# Nanobody edits at the interface with a DUF2188 domain-containing protein

The target is a DUF2188 domain-containing protein from Bacillaceae.

Target sequence: MPWDMKQYPSAFKQLEAPIKKKAIEIGNAMLDDGYKEHDAIPIAISQAKSWYEDTPKKDIEQFYKHGQMKPSKNREKQSSPTLNERNQLVKERTDGWAVQAEGAQKPSHVYKTKKEAVQRAKEIAKNKGTDVKVQ

Starting nanobody, numbered sequentially: QVQLQESGGGLVQPGGSLRLSCAASGFTFSKYNMYWVRQAPEKGLEWVSTINKKGGTTYYKESVKGRFTVSRDNAKNTLYLQMNSLKPEDAAQYYCATAIFYGGGGFTDYRGQGTQVTVSS

Predicted complex (target, then binder):
């Protein structure tokens, strides 16, 4: 069911490869949230193009080479906006390393390695102006 | 903290108009594309319209083209949706939304609590 670089909507056909991969990532997350395919496609294209315009070339290349296209199982949503200003916790779990807003009940991301989780937590904290606590 | 607060919904008759607003805070609004989505009871989320970060480029779902106009005021951190010629099929909870991208991949998507649009029929 999830899209990938071999099976994607025809609307993505003409996108440059890094943009296409990002649109697949965004589109898959939207399908997981309950969007129908035809409604996810326009958003995925628009947001992937915006990402490409605003993202340093080094990070684009890193995403293209190593980025995942499937949704994380614990994506953060804004239905409790007070959580967005909290520090980020990195916690070891049986299923990997969780990145989680302090005081939240569920992680926003779970990674296989501590290094990935800490890197993500630092990026989130930087964008929100907060800190990272490793537990 | 990222906050998106929709307002301006209500009850209208077919053919009527409403203007929705979305007040944004907690992020640099002018750096992000914004979109409107809606959800009717027992239906999935439906994309309605997208506007680019500068406001010069807009996109619409075909069923609303010519009736809906998306706009933004980056000085006021506000997104708008002017809805004209409303139809019963436009009745839904309307949300404004954005995605915030992080270095190294991944993103967080944000959506407000929504505002209800009801078309009497």
């Amino acid at each position: 069911m999830p899209w990938d670089m071999k099976q994607y909507p025809s609307a993505f056909k003409q996108l440059e490869a890094p943009i296409k991969k990002k649109a697949i990532e965004i589109g898959n997350a939207m399908l997981d949230d309950g969007y129908k395919e035809h409604d996810a496609i326009p958003i995925a294209i628009s947001q992937a193009k915006s990402w490409y315009e605003d993202t340093p070339k080094k990070d684009i290349e890193q995403f293209y080479k190593h980025g995942q296209m499937k949704p994380s199982k614990n994506r953060e949503k804004q239905s409790s906006p007070t959580l967005n200003e909290r520090n980020q916790l990195v916690k070891e779990r049986t299923d990997g390393w969780a990145v989680q807003a302090e005081g939240a009940q569920k992680p926003s991301h779970v990674y296989k390695t501590k290094k990935e989780a800490v890197q993500r937590a630092k990026e989130i904290a930087k964008n929100k102006g907060t800190d990272v606590k490793v537990q | 903290q990222v906050q998106l607060q929709e307002s301006g919904g209500g009850l209208v008759q077919p053919g009527g108009s409403l203007r929705l607003s979305c007040a944004a805070s907690g992020f640099t609004f002018s750096k992000y594309n914004m979109y409107w989505v809606r959800q009717a009871p027992e239906k999935g989320l439906e994309w309605v319209s997208t506007i680019n970060k500068k406001g010069g480029t807009t996109y619409y779902k075909e069923s609303v083209k010519g009736r809906f106009t998306v706009s933004r005021d980056n000085a006021k951190n506000t997104l708008y949706l002017q809805m004209n010629s409303l139809k019963p099929e436009d009745a839904a909870q309307y949300y404004c939304a954005t995605a915030i991208f992080y270095g190294g991949g991944g993103f967080t998507d944000y959506r407000g609590q929504g505002t209800q649009v009801t078309v009497s029929s």

None of these binders was made or tested; all structures and binding effects are predictions.

## The helical face and surrounding loops

The first design combines Tyr35Leu in CDR1 with Tyr102Leu in CDR3 and ranks worse than the starting nanobody, the initial baseline. Binder Tyr35 originally rests against target Ile43 and Gln47, while Tyr102 has no consistent partner. The edited binder cannot be placed reliably, so contacts cannot explain the decline.

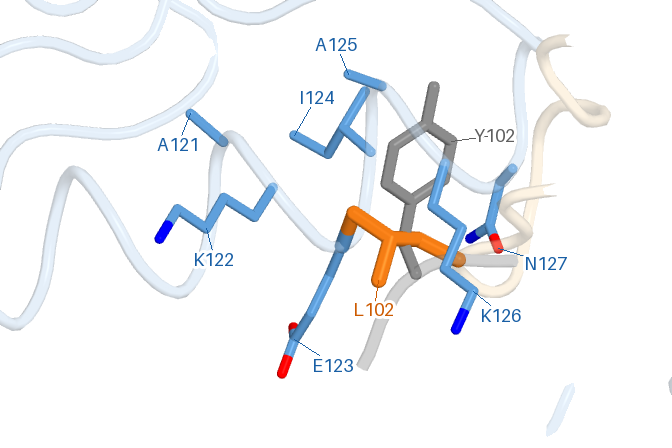
Tyr102Leu, with the old side chain gray, the new one orange and target residues Ala121 to Asn127 blue. In every panel, a dashed line is a polar contact in that particular model; the text follows the consensus of the predictions, so the two can differ.

Thr108Gln, in CDR3, ranks level with the baseline. Contact with target Glu76 gives way to a hydrogen bond with Asn84. The binder shifts, gaining polar contacts with target Lys22 and Asp33 but losing one with Ser46, changes that may offset each other.

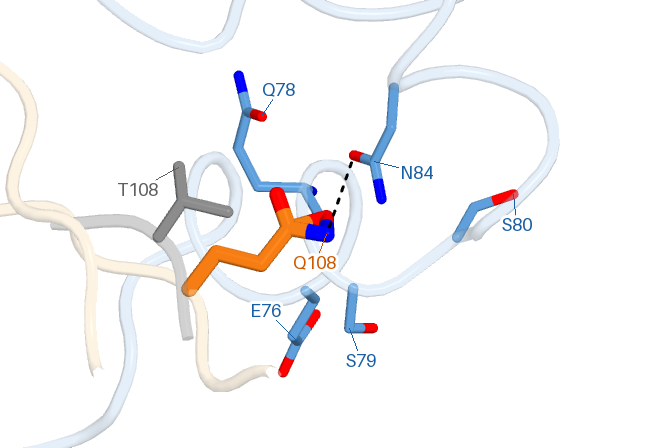
Thr108Gln with target Glu76, Gln78 and Asn84.

Pairing Lys53Pro in CDR2 with Gly105His in CDR3 gives a worse ranking. Proline cannot form the lysine's salt bridges to target Glu53 and Asp54, and histidine adds bulk where glycine grazes target Lys22 and Phe63. Either could matter, but the new pose is uncertain.

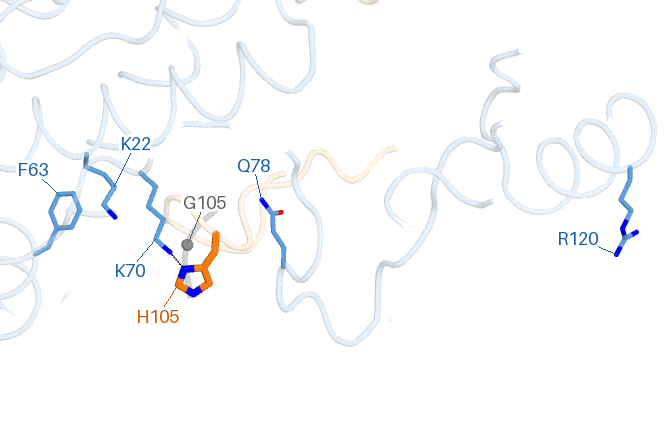
Gly105His with target Lys22, Phe63 and Lys70.

Gly103Asp leaves the ranking about unchanged. This CDR3 glycine only brushes target Asp59, and aspartate puts a like charge beside it. The shifted binder also brings its Ala99 against target Gln47, perhaps compensating for any repulsion.

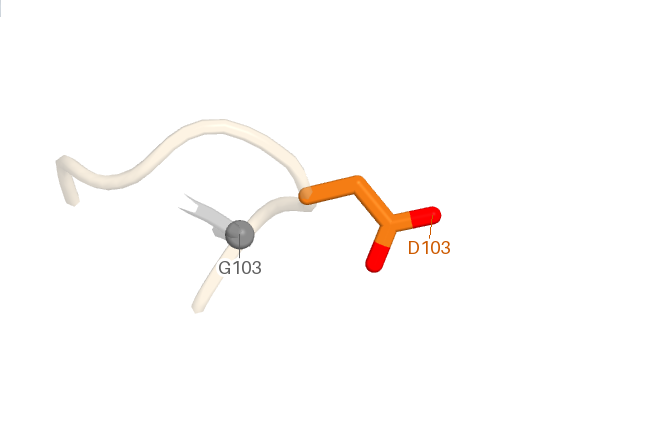
Gly103Asp, with the old binder overlaid on the new pose and no target residue near enough to draw.

With Tyr35Met, the design again ranks about the same. Methionine keeps the contact with target Ile43 and gives up Gln47. A flexible hydrophobic chain seems tolerable here, although the binder adopts a different pose.

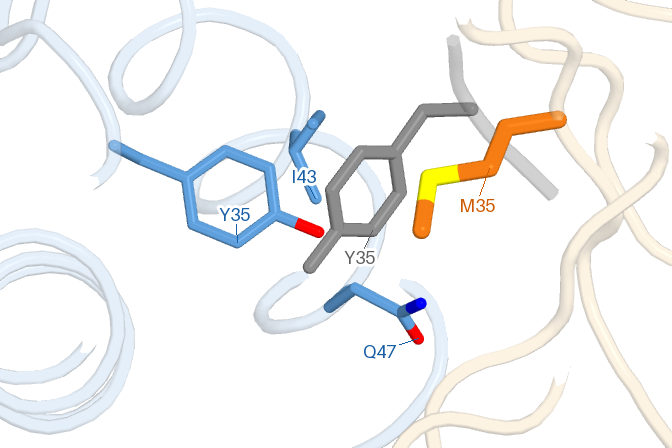
Binder Tyr35Met with target Tyr35, Ile43 and Gln47.

Asn52His in CDR2 and Gly104Leu in CDR3 together rank better and enter the baseline. Histidine lightly touches target Glu53, where asparagine had no steady partner, and leucine extends the glycine's glancing contact with target Asp59 to Gln62. The pose shifts, and binder Asn33 loses its hydrogen bond to target Ser46. These contacts neither explain the gain nor single out an edit.

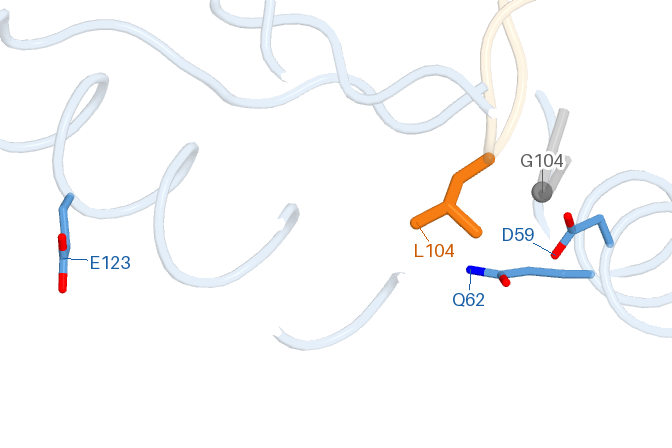
Gly104Leu with target Asp59, Gln62 and Glu123.

Tyr35Leu alone ranks worse than this new baseline. Leucine retains target Ile43 but not Gln47; since methionine does the same without penalty, that loss is an insufficient explanation. The branched side chain may seat the binder less well: despite new contacts elsewhere, binder Val37 leaves target Tyr35, and binder Phe101 leaves target Trp51.

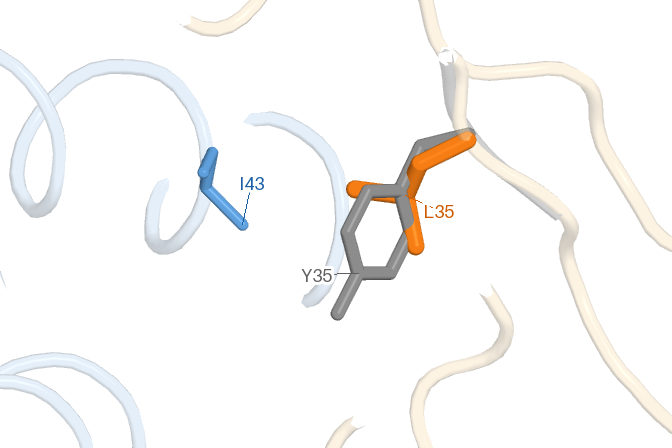
Tyr35Leu with target Ile43, the old binder overlaid on the new pose.

## CDR3 between the target's helices and loop

The design carrying Leu104Ser and Phe107Tyr ranks worse. Serine, like leucine, only skims the target. Binder Phe107 lies against target Glu25, Ile26 and Ala29, whereas tyrosine loses Glu25 as the pose shifts. Its hydroxyl may suit this largely nonpolar patch poorly, though the edits are not separated.

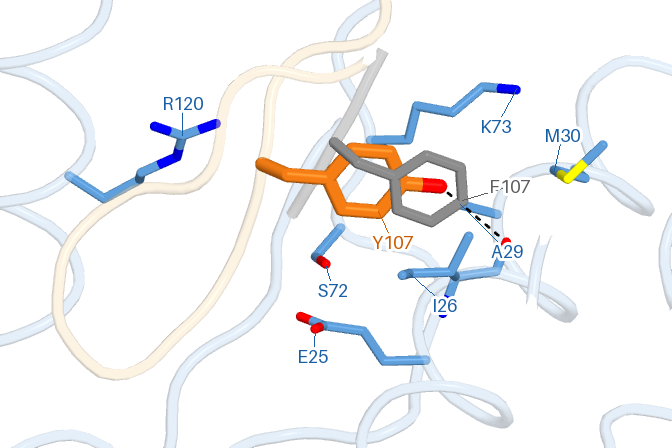
Phe107Tyr with target Glu25, Ile26 and Ala29.

Thr108Gln with Asp109Arg ranks far better, and both are carried forward. Binder Asp109 sat near the like charge of target Asp33. Arginine forms a salt bridge there, lies against target Ala29 and Glu76, and pairs backbone to backbone with Lys77. Where threonine only grazed the target loop, Gln108 hydrogen-bonds to its Arg75 backbone and contacts Lys77. The shifted binder also gains hydrogen bonds to target Lys22 and Ser79. Because Thr108Gln alone was neutral on the earlier baseline, the charge reversal is the likelier driver, although the edits may cooperate.

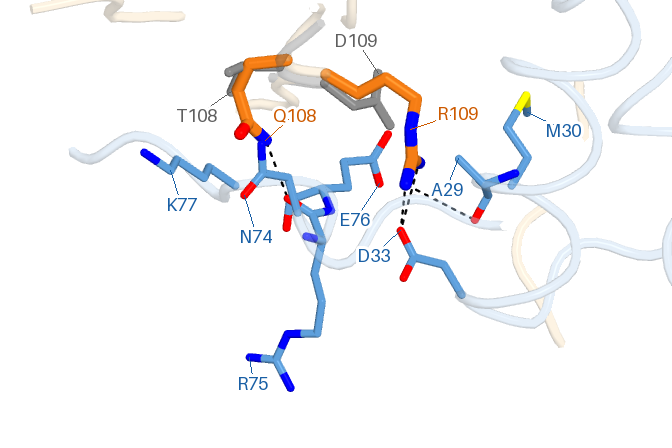
Asp109Arg and Thr108Gln with target Ala29, Asp33 and Asn74 to Lys77, the old binder overlaid on the new pose.

Ala99Ile, in CDR3, ranks better and joins the baseline. Alanine scarcely reaches target Gln47, while isoleucine sits against it, suggesting that the larger hydrophobic side chain fills spare room beside the helix. Binder Gln113 also gains contact with target Pro81.

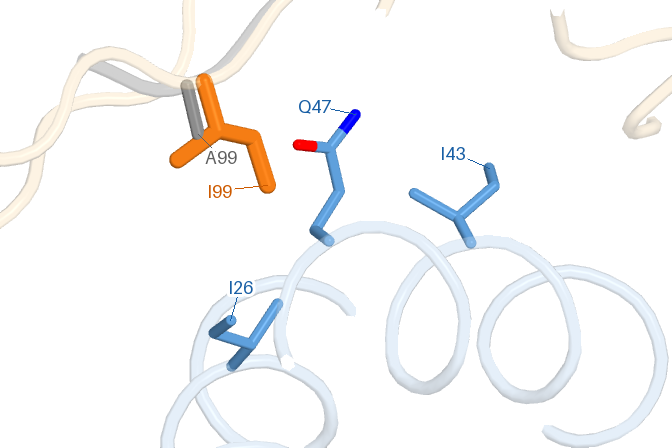
Ala99Ile with target Ile26, Ile43 and Gln47.

## The aromatic contacts and the Asp33 site

Combining Tyr35Asn with Phe101Tyr makes the design rank worse. Asparagine keeps target Ile43 but loses Gln47. Binder Phe101 spans target Ile26, Gln47 and Trp51; tyrosine keeps Trp51 and hydrogen-bonds to the Gln47 backbone but leaves Ile26. Binder Lys53 also loses its bond to the target Ser50 backbone. Reduced nonpolar packing at either edited site could be responsible.

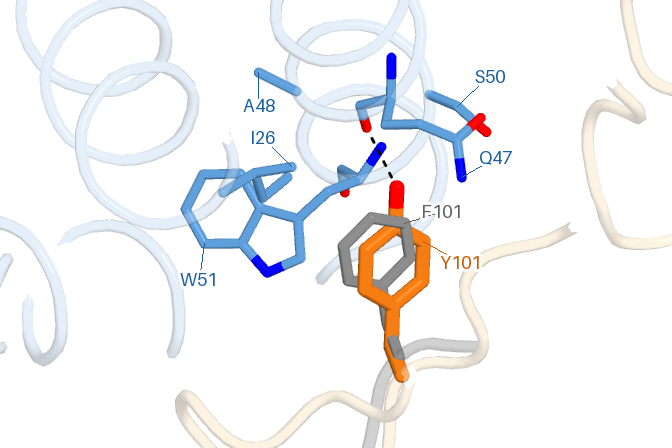
Phe101Tyr with target Ile26, Gln47 and Trp51.

Phe107Arg with Arg109Val ranks far worse. Arg107 gains a salt bridge to target Glu25 but abandons Ile26 and Ala29. Val109 contacts only target Arg75, giving up the Asp33 salt bridge and the hydrogen bonds to Asn74 and Lys77. The new charge pair apparently cannot make up for the lost packing and polar network.

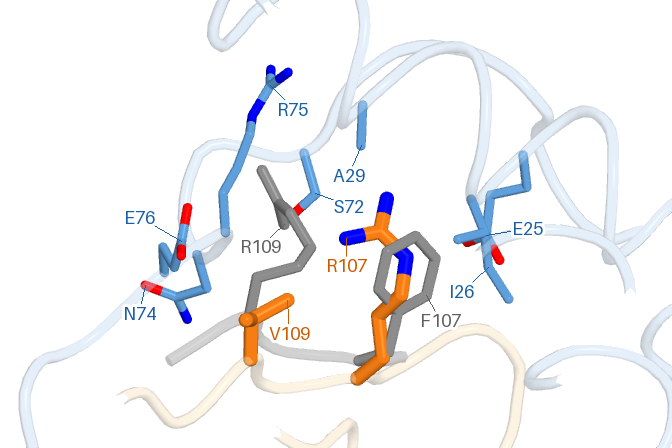
Phe107Arg and Arg109Val with target Glu25, Ile26, Ala29 and Arg75.

Tyr35Phe plus Tyr110Ala ranks on a par with the baseline and is not retained. Phenylalanine preserves the contacts with target Ile43 and Gln47, suggesting that the hydroxyl is dispensable. Alanine loses the CDR3 tyrosine's contact with target Lys77, and binder Leu4 and Gln108 lose loop contacts as Arg109 gains target Met30. Some rearrangement along this loop appears tolerable.

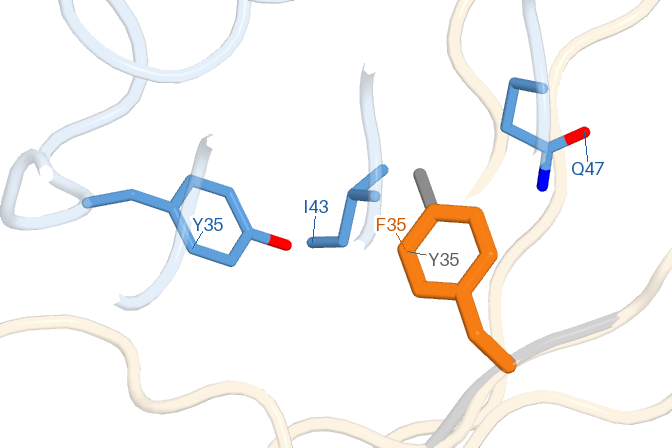
Binder Tyr35Phe with target Tyr35, Ile43 and Gln47, the old binder overlaid on the new pose.

Phe101Tyr together with Arg109Thr ranks worse. Tyrosine again exchanges contact with target Ile26 for a bond to the Gln47 backbone. Threonine stays attached to target Glu76 and Lys77 but loses Ala29, Asp33 and Asn74. Either set of losses may contribute.

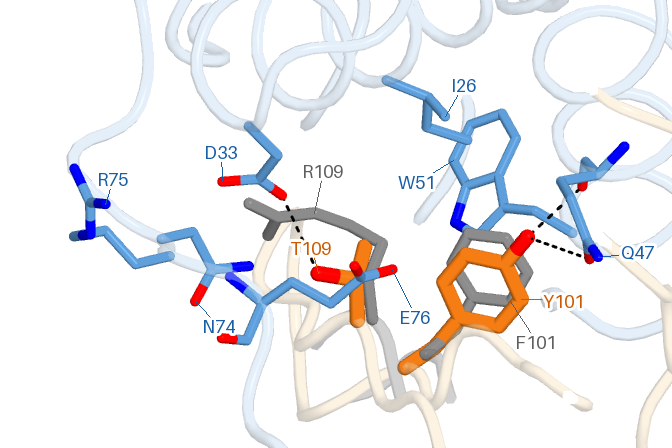
Arg109Thr and Phe101Tyr with target Ile26, Asp33, Gln47 and Glu76.

When Arg109Thr is paired with Phe107His instead, the ranking is also worse. Histidine hydrogen-bonds to target Glu25 and keeps Ile26 but loses Ala29, while threonine merely brushes target Arg75. The added polar bond seems too little to replace the contacts of the original side chains.

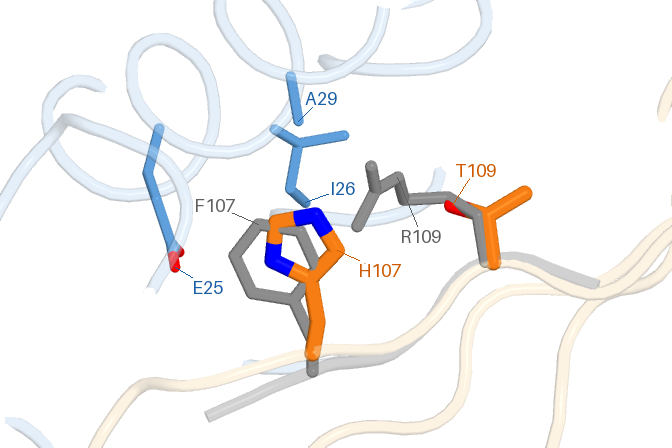
Arg109Thr and Phe107His with target Glu25, Ile26 and Ala29, the old binder overlaid on the new pose.

A design with Tyr35Lys and Arg109Ala ranks far worse. Lysine loses target Gln47 and brings a charged side chain against hydrophobic Ile43. Alanine keeps target Glu76 and the backbone pairing with Lys77 but loses Ala29, Asp33 and Asn74. Both the misplaced charge and the missing salt bridge are plausible costs.

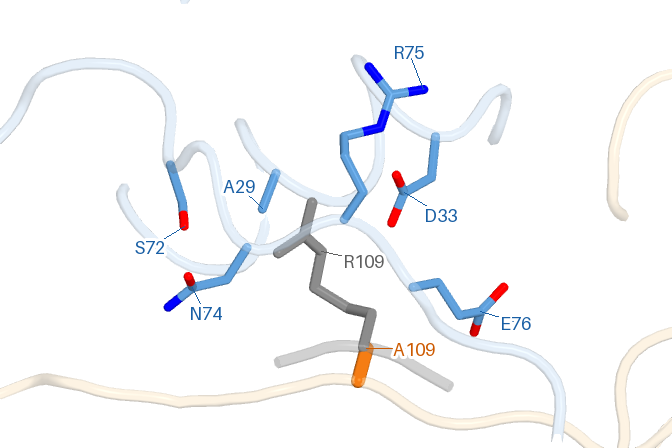
Arg109Ala with target Ala29, Asp33, Asn74 and Glu76.

Phe101Asn and Arg109Glu jointly rank worse. Of the phenylalanine's partners, asparagine retains only target Trp51. Glutamate hydrogen-bonds to target Tyr35 but restores a negative charge near Asp33, and the shifted binder loses several loop contacts. Repulsion and reduced packing may both play a part.

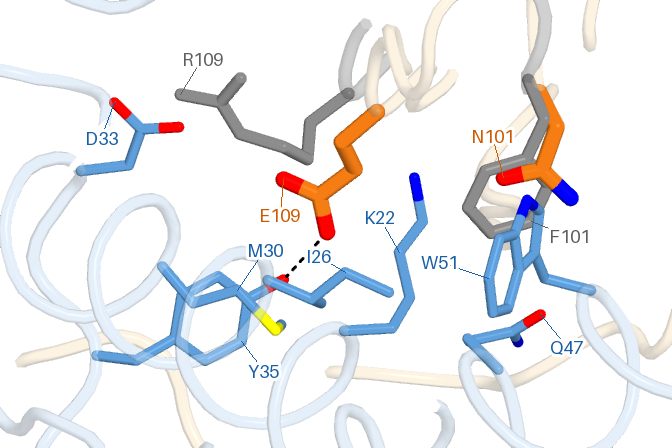
Arg109Glu and Phe101Asn with target Ile26, Asp33, Tyr35 and Trp51.

## The whole interface

The best design carries Asn52His, Ala99Ile, Gly104Leu, Thr108Gln and Asp109Arg. It ranks far better than the starting nanobody, and its interface is predicted with confidence.

Final sequence: QVQLQESGGGLVQPGGSLRLSCAASGFTFSKYNMYWVRQAPEKGLEWVSTIHKKGGTTYYKESVKGRFTVSRDNAKNTLYLQMNSLKPEDAAQYYCATIIFYGLGGFQRYRGQGTQVTVSS

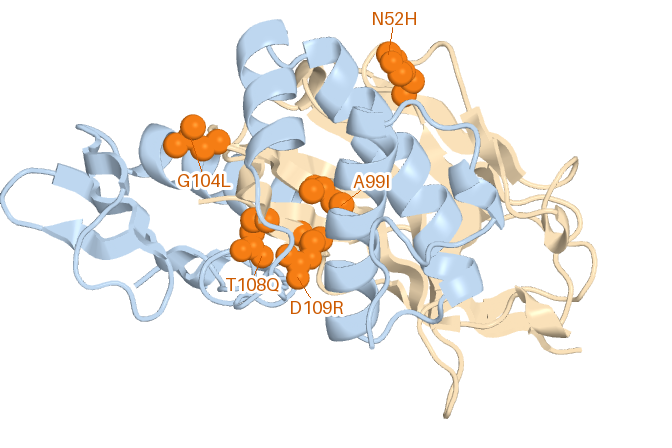
The final complex, with the target pale blue, the binder pale orange and side chains that differ from the start as orange spheres.

The predictions favor hydrophobic side chains against the target's helices: binder Ile99 at Gln47, Phe101 across Ile26, Gln47 and Trp51, and Phe107 over Glu25, Ile26 and Ala29. Binder position 35 suits tyrosine and appears to accept phenylalanine or methionine, but not leucine. In the unedited framework, Val37 and Leu45 meet target Tyr35, and Trp47 covers target Asp39, Pro42 and Ile43.

Around this core, the favored design sets positive charges against acidic target residues: Arg109 with Asp33, Lys53 with Glu53 and Asp54, Lys61 with Asp39, and Arg111 with Glu76. Binder residues 107 to 112 also follow the target loop from Asn74 to Ser79, forming side-chain and backbone hydrogen bonds.

The predictions argue against an acidic or short side chain at binder position 109, and against more polar replacements for the aromatics at 35, 101 and 107, even when a new hydrogen bond or salt bridge results. These cautions rest on paired edits, so each position's share remains uncertain.